# Designing a minibinder for a protein tyrosine phosphatase

The site on this protein tyrosine phosphatase from Bacillota is built largely from loops, where backbone groups and small polar side chains lie among charges and hydrophobic patches. A binder must replace the hydrogen bonds these groups make with water while fitting an uneven surface.

Target sequence: MKTILFICTGNTCRSIMGEALMKELLSKQPHTLGEVTVLSAGVSAASGEPASGQAVEVMNEKGISLGQHRATPISKSLIDEADLVLTMTANHKKVVLEIHPKAKDKVYTLKEYTGTVDSLDISDPFGQPVVIYRRSAEEIEGQLKQLLEKLEDEKNEKK

Starting binder, 65 residues: QIDPYENFPDINELLQFLKQYRIKKERGQKEEIKIMLRAYFPGAKDLEEVIRELEKIEEEYLKSQ

Computed backbone of the complex, before any changes:
């Protein structure tokens, strides 16, 4: 496992928070995965858009800067670069597979991949107060902790 | 087989999608818009009509707020 790609709509909130939180998690916790590249993109991203102000605020509360982030639109080449593609919603997964049907075996929703059975989607905080963005970030972070556990377990089982 | 209303799990997803569409449209990014719309609505016959339908949903939602 070398490259993980997080996907949301605009790459200005959920997927960039996912990227930043995963990078933070991998840097602060011992793990056996080696070097892992974490990327993000949006299925409808306008290239170069900054992270939303609310996402920046929420990440700043965690000591993580998004000030340099610029939105990246999804592409076949970016999907090909990834070993695992994790989308915030089932609709994102559907759109990714329309773009690149051959990537089926490596594209999942984040919640589906971690085994969360009650819901497939991390809701879009777009257009809502910062407290909703904070809730979204907390949900994503919880899922990322489960993701790290799953990736560690899978590596250890293959040994 | 594409239903525009099935492709957005909630109104906030639809609103963000339309924001992104308008940014690209203002920039004149016609090919990027076509690629995006084809990926979201692969079975749609008239992509302009899809946008008009989404904009009607947006309008009704905003009136109800």
């Amino acid at each position: 496992m070398k490259t993980i790609l997080f996907i949301c709509t605009g790459n200005t909130c959920r997927s960039i928070m996912g990227e930043a939180l995963m990078k933070e998690l991998l840097s602060k916790q011992p793990h056996t995965l080696g070097e892992v590249t974490v990327l993000s993109a949006g299925v409808s991203a306008a290239s170069g858009e900054p992270a939303s102000g609310q996402a920046v605020e929420v990440m700043n509360e965690k000591g993580i800067s998004l000030g340099q982030h610029r939105a990246t639109p999804i592409s076949k080449s970016l999907i090909d670069e990834a070993d695992l593609v994790l989308t915030m919603t089932a609709n994102h997964k559907k759109v990714v597979l329309e773009i690149h049907p051959k990537a089926k075996d490596k594209v999942y929703t984040l919640k589906e991949y971690t085994g969360t059975v009650d819901s497939l989607d991390i809701s879009d905080p777009f257009g809502q107060p910062v407290v909703i963005y904070r809730r979204s970030a907390e949900e994503i972070e919880g899922q990322l902790k489960q993701l790290l556990e799953k990736l560690e377990d899978e590596k250890n089982e293959k040994k | 087989q594409i239903d525009p209303y099935e492709n957005f799990p909630d109104i906030n997803e639809l609103l963000q999608f339309l924001k992104q569409y308008r940014i690209k449209k203002e920039r004149g990014q016609k090919e990027e818009i076509k690629i995006m719309l084809r990926a979201y609505f692969p079975g749609a016959k008239d992509l302009e009509e899809v946008i008009r339908e989404l904009e009607k949903i947006e309008e009704e939602y905003l009136k109800s707020q």

All structures and effects described here come from computational prediction rather than measurement. Each variant is made from, and compared with, the best design so far.

## P9->S + R27->L + P42->I

This variant's predicted engagement with the target fades sharply. In helix 1, binder R27 forms a salt bridge with target E49 and a hydrogen bond to the target's S47 backbone; leucine's side chain can do neither. Replacing two prolines may also loosen the binder's loops. The variant has no reliable placement on the target, so both explanations are inferences.

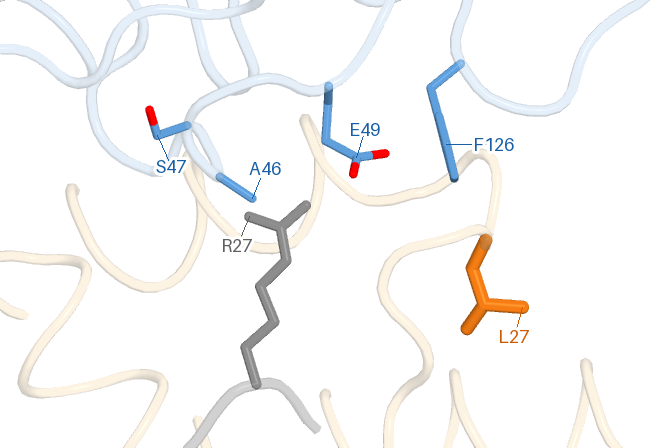
R27->L overlaid on the earlier pose, with the old side chain gray, the new one orange, and target A46, S47, E49 and F126 blue. In every panel, a dashed line is a polar contact in that particular model; a bond that most other predictions lack is treated as absent in the text.

## N7->Q + E13->D + R27->N

These mutations are predicted to be highly detrimental to binding. Binder E13, in helix 1, pairs with target R14 and hydrogen-bonds to target T9. Aspartate keeps the charge but may fall short of these partners, while asparagine at binder position 27 gives up the other salt bridge.

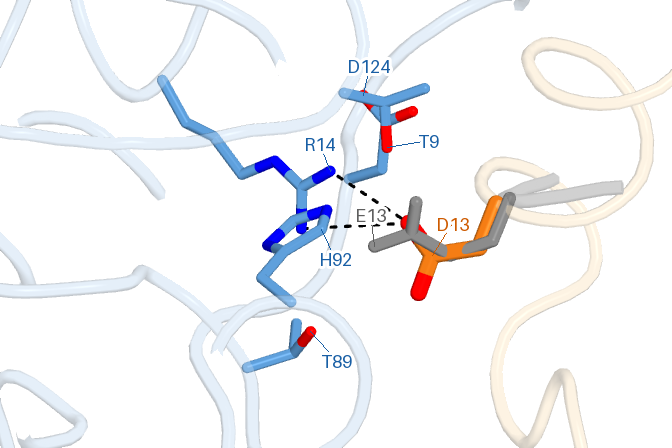
E13->D beside target T9, R14 and D124.

## I2->Y + E13->K + L15->N

This combination makes the binder's modelled binding far worse. Lysine puts a positive charge where glutamate meets target R14, and asparagine replaces the helix 1 leucine resting against target F126. Either could be costly. Binder I2 has no lasting contact to lose.

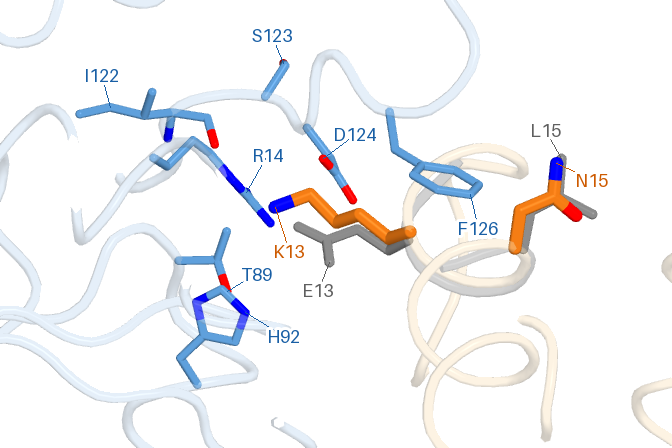
E13->K + L15->N overlaid on the earlier pose, near target R14, D124 and F126.

## I23->K + R27->T

Engagement with the target likely falls steeply. Binder I23, in helix 1, lies against target A46 and E49. Lysine might seem able to replace the positive charge removed one turn away, but it evidently does not compensate for losing both original side chains.

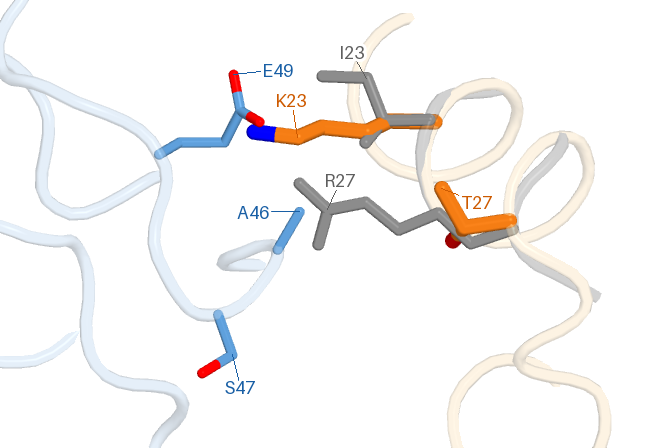
I23->K + R27->T overlaid on the earlier pose, near target A46, S47 and E49.

## D10->V + F17->I + Y40->G

Applied together, these mutations are expected to harm binding severely. Binder Y40, in helix 2, covers target V43 and V95. Glycine removes that cover and tends to destabilize helices. Binder D10 and F17 only graze the target, though their replacements may contribute.

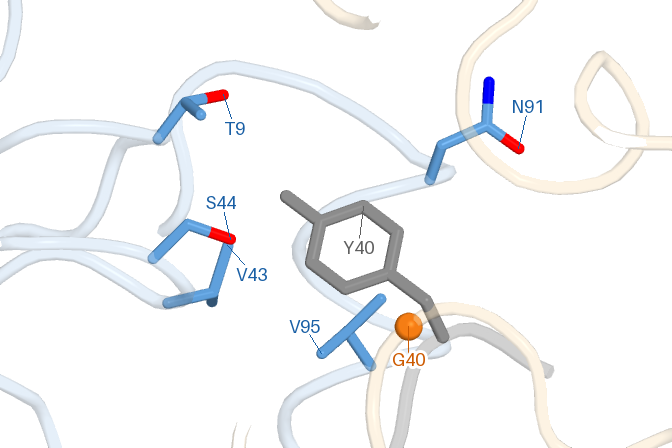
Y40->G beside target V43, S44, N91 and V95.

## N7->Y + E13->N + F17->Y

The prediction for this variant is much weaker binding. Neutral asparagine at binder position 13 cannot keep the salt bridge to target R14, and tyrosine at loop position 7 may disrupt a hydrogen bond to target K94. Shortening, reversing and neutralizing binder E13 all accompany large losses, although never as lone mutations.

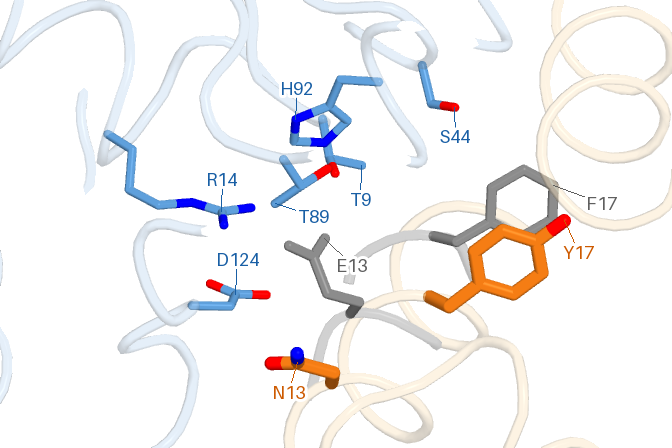
E13->N + F17->Y near target T9, R14, S44 and D124.

## Q16->H + I33->A

This variant's engagement with the target likely intensifies. At binder position 16, in helix 1, histidine keeps glutamine's contacts with target T9 and F126 and its hydrogen bond to target D124. It loses a bond to the target's G10 backbone but now also rests against D124, suggesting that the compact polar ring fits well.

Nearby, binder Q20 shifts its hydrogen bond from the backbone of target A46 to that of S44. Binder position 33 makes no steady contact, but an indirect contribution remains possible. Both mutations are carried forward.

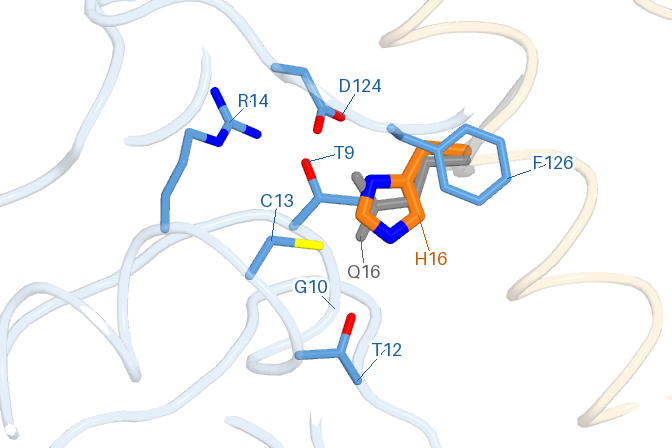
Q16->H among target T9, G10, D124 and F126.

## D10->F + H16->N + I23->M

This set is predicted to be very damaging to binding. Asparagine can hydrogen-bond, but lacks the ring that binder H16 sets against target T9, D124 and F126. A bulky phenylalanine in the binder's loop and a flexible methionine facing target A46 could add to the loss.

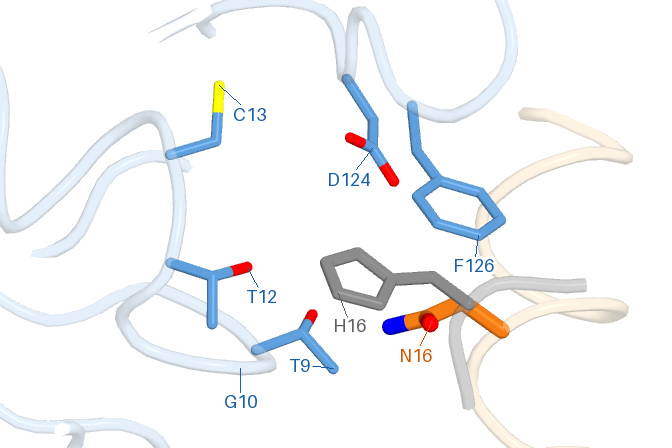
H16->N among target T9, D124 and F126.

## D10->N + I23->E

These two mutations leave computed binding far weaker. Binder I23 contacts the nonpolar target A46, and glutamate would bring a negative charge there, close to target E49. That mismatch is a plausible cause, although the loop mutation is not separated from it.

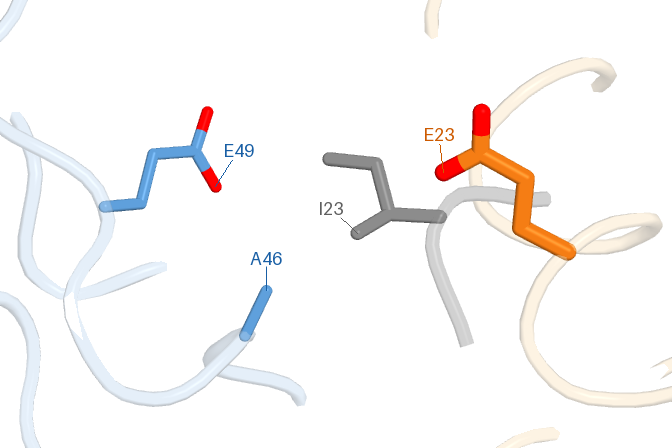
I23->E beside target A46 and E49.

## D10->N + E13->D + I23->F

Predicted engagement drops dramatically. Aspartate again shortens the binder's reach toward target R14, and phenylalanine may be too large against target A46. Binder D10 merely brushes target S123 and D124, but it could matter to the shape of its own loop.

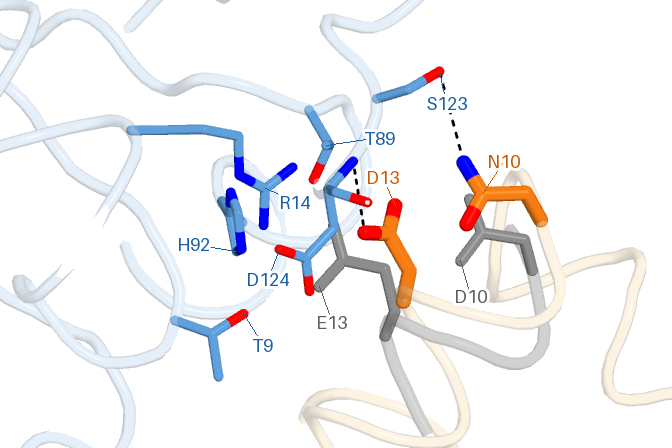
E13->D + D10->N near target T9, R14, S123 and D124.

## N7->L + L15->F + M36->P

In this binder, these mutations are expected to be strongly detrimental to binding. Binder M36 lies against target S44, and proline probably distorts helix 2 because it cannot donate a backbone hydrogen bond. Phenylalanine at binder position 15 might stack with target F126 or crowd it; without a dependable model of the complex, we cannot tell.

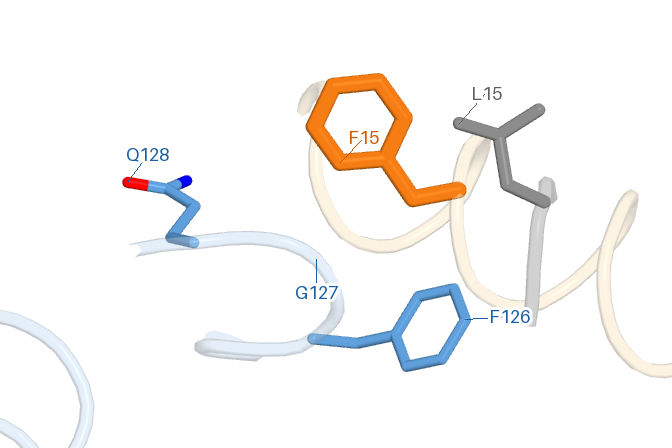
L15->F beside target F126, G127 and Q128.

## Q20->N + I35->F + Y40->Q

This combination improves the binder's predicted binding. In helix 1, the shorter N20 keeps the hydrogen bond to the target's S44 backbone and adds one to its hydroxyl. Binder F17 also settles against that serine.

In helix 2, F35 reaches target I99, where isoleucine makes no steady contact. Binder Q40 trades tyrosine's contacts with target V43, S44 and V95 for a hydrogen bond to target N91, so an aromatic ring is dispensable there in this context. The gain may combine better polar matching with new hydrophobic burial, and all three mutations are kept.

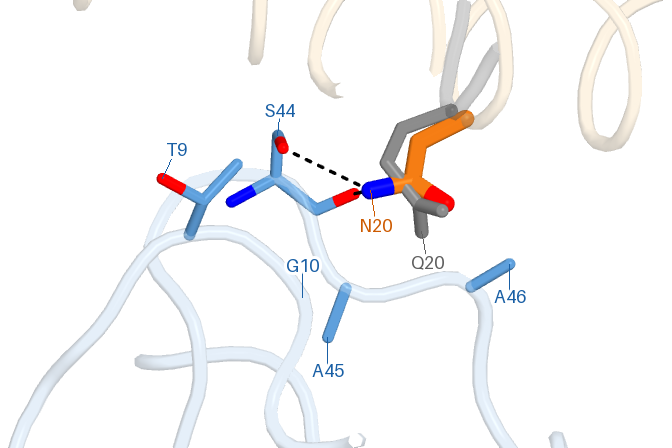
Q20->N near target S44, A45 and A46.

## K19->H + K30->E + K34->E

Engagement with the target likely remains steady. Histidine at binder position 19, in helix 1, leans on target F126 as lysine does. The two charge reversals in helix 2 have no regular target partners, which may explain the tolerance. The best design so far is unchanged.

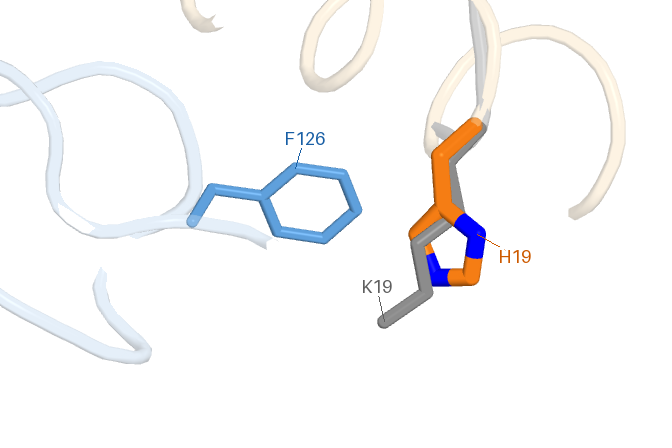
K19->H beside target F126.

## H16->Y + R27->T + A39->S

These mutations are predicted to impair binding greatly. Tyrosine may overfill the space among target T9, D124 and F126, threonine cannot form the salt bridge to target E49, and serine brings a hydroxyl to hydrophobic target I99. Any of the three could be responsible.

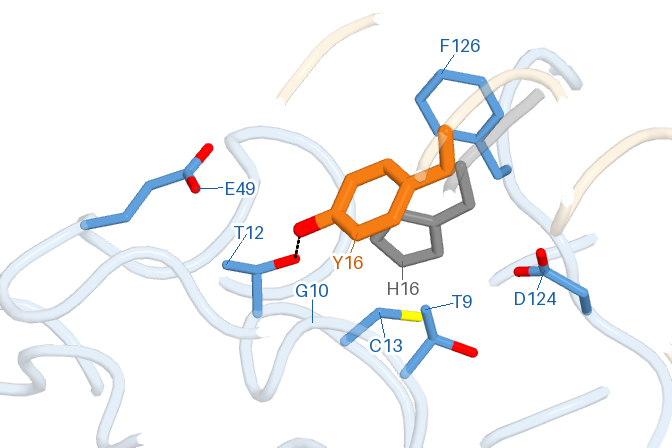
H16->Y among target T9, G10, D124 and F126.

## N7->A + K56->R

With this pair, the binder is expected to bind about as before. Its position 7 hydrogen-bonds to target N91 through the binder's backbone, which alanine preserves. Position 56, in helix 3, stays out of the interface. A new contact between binder N12 and target Q128 brings no clear benefit, and neither mutation is kept.

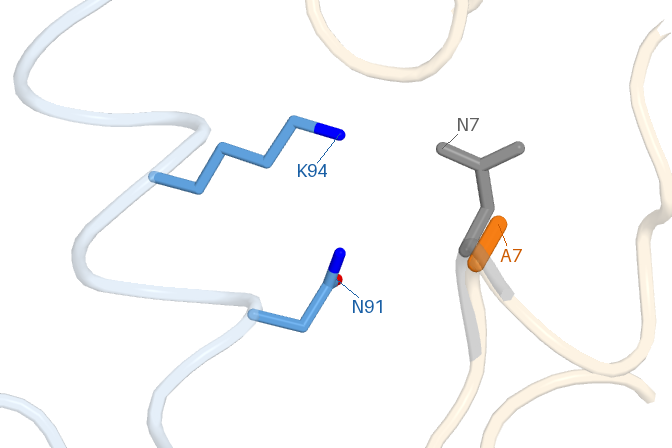
N7->A beside target N91 and K94.

## P4->A + K19->H + E32->L

This variant's engagement with the target likely strengthens. In helix 2, binder L32 meets the nonpolar ring of target P73, whereas glutamate has no steady partner. Binder H19 retains contact with target F126, and binder A4 has no lasting contact. Binder K24 moves its hydrogen bonding from target A45 to S44, while binder N20 loses its bond to that serine's hydroxyl.

Since K19->H also appears in a neutral variant, leucine is the likeliest contributor, though it is not tested alone. All three mutations are carried forward.

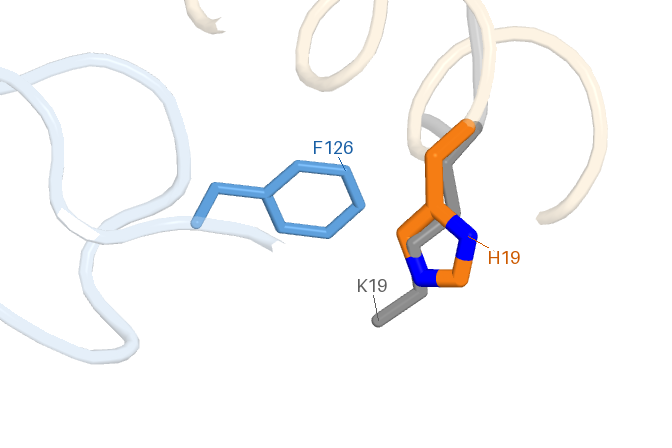
K19->H in this variant, next to target F126.

## F35->M + P42->E

This pair is predicted to be detrimental to binding. Methionine loses phenylalanine's contact with target I99 and only skims target I74. Glutamate at binder loop position 42 still touches target E98, but now sets like charges together. New hydrogen bonds from binder N12 to the target backbone at D124 and F126 apparently do not compensate, and the variant is set aside.

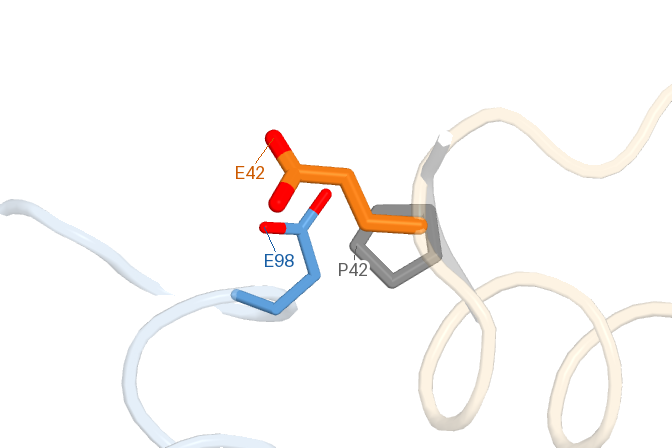
P42->E beside target E98.

## What this target wants from a binder

The best design overall carries P4->A + Q16->H + K19->H + Q20->N + E32->L + I33->A + I35->F + Y40->Q. It is predicted to bind far better than the starting binder, with a confidently modelled interface.

Final sequence: QIDAYENFPDINELLHFLHNYRIKKERGQKELAKFMLRAQFPGAKDLEEVIRELEKIEEEYLKSQ

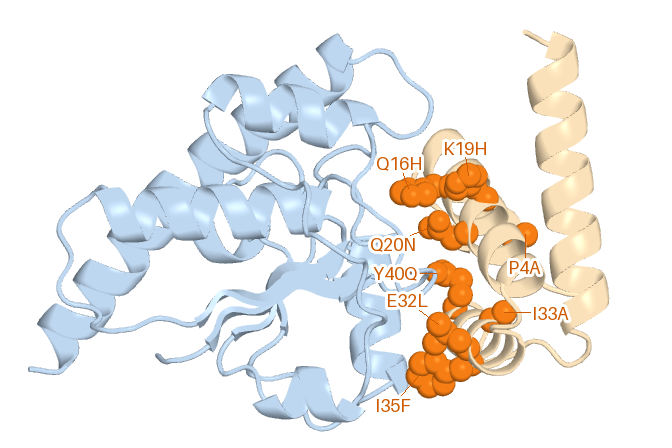
The final complex, with the target pale blue, the binder pale orange, and side chains that differ from the start as orange spheres.

Along the binder's helix 1, the predictions favor two long charged side chains: E13 for target R14 and R27 for target E49. Between them, they favor histidine at 16 against target T9, D124 and F126, leucine at 15 beside that phenylalanine, and isoleucine at 23 over target A46. Binder N20 and K24 supply hydrogen bonds to target S44, while position 19 accepts lysine or histidine.

Along helix 2, they favor nonpolar side chains, with binder L32 and M36 at target P73 and binder F35 and A39 at target I99, followed by an amide at 40 for target N91.

Because the mutations come in groups, these individual preferences remain inferences. The predictions argue against disturbing either salt bridge, placing acids beside target E49 or E98, swapping binder H16 or I23 for bulkier rings, and putting glycine or proline into helix 2.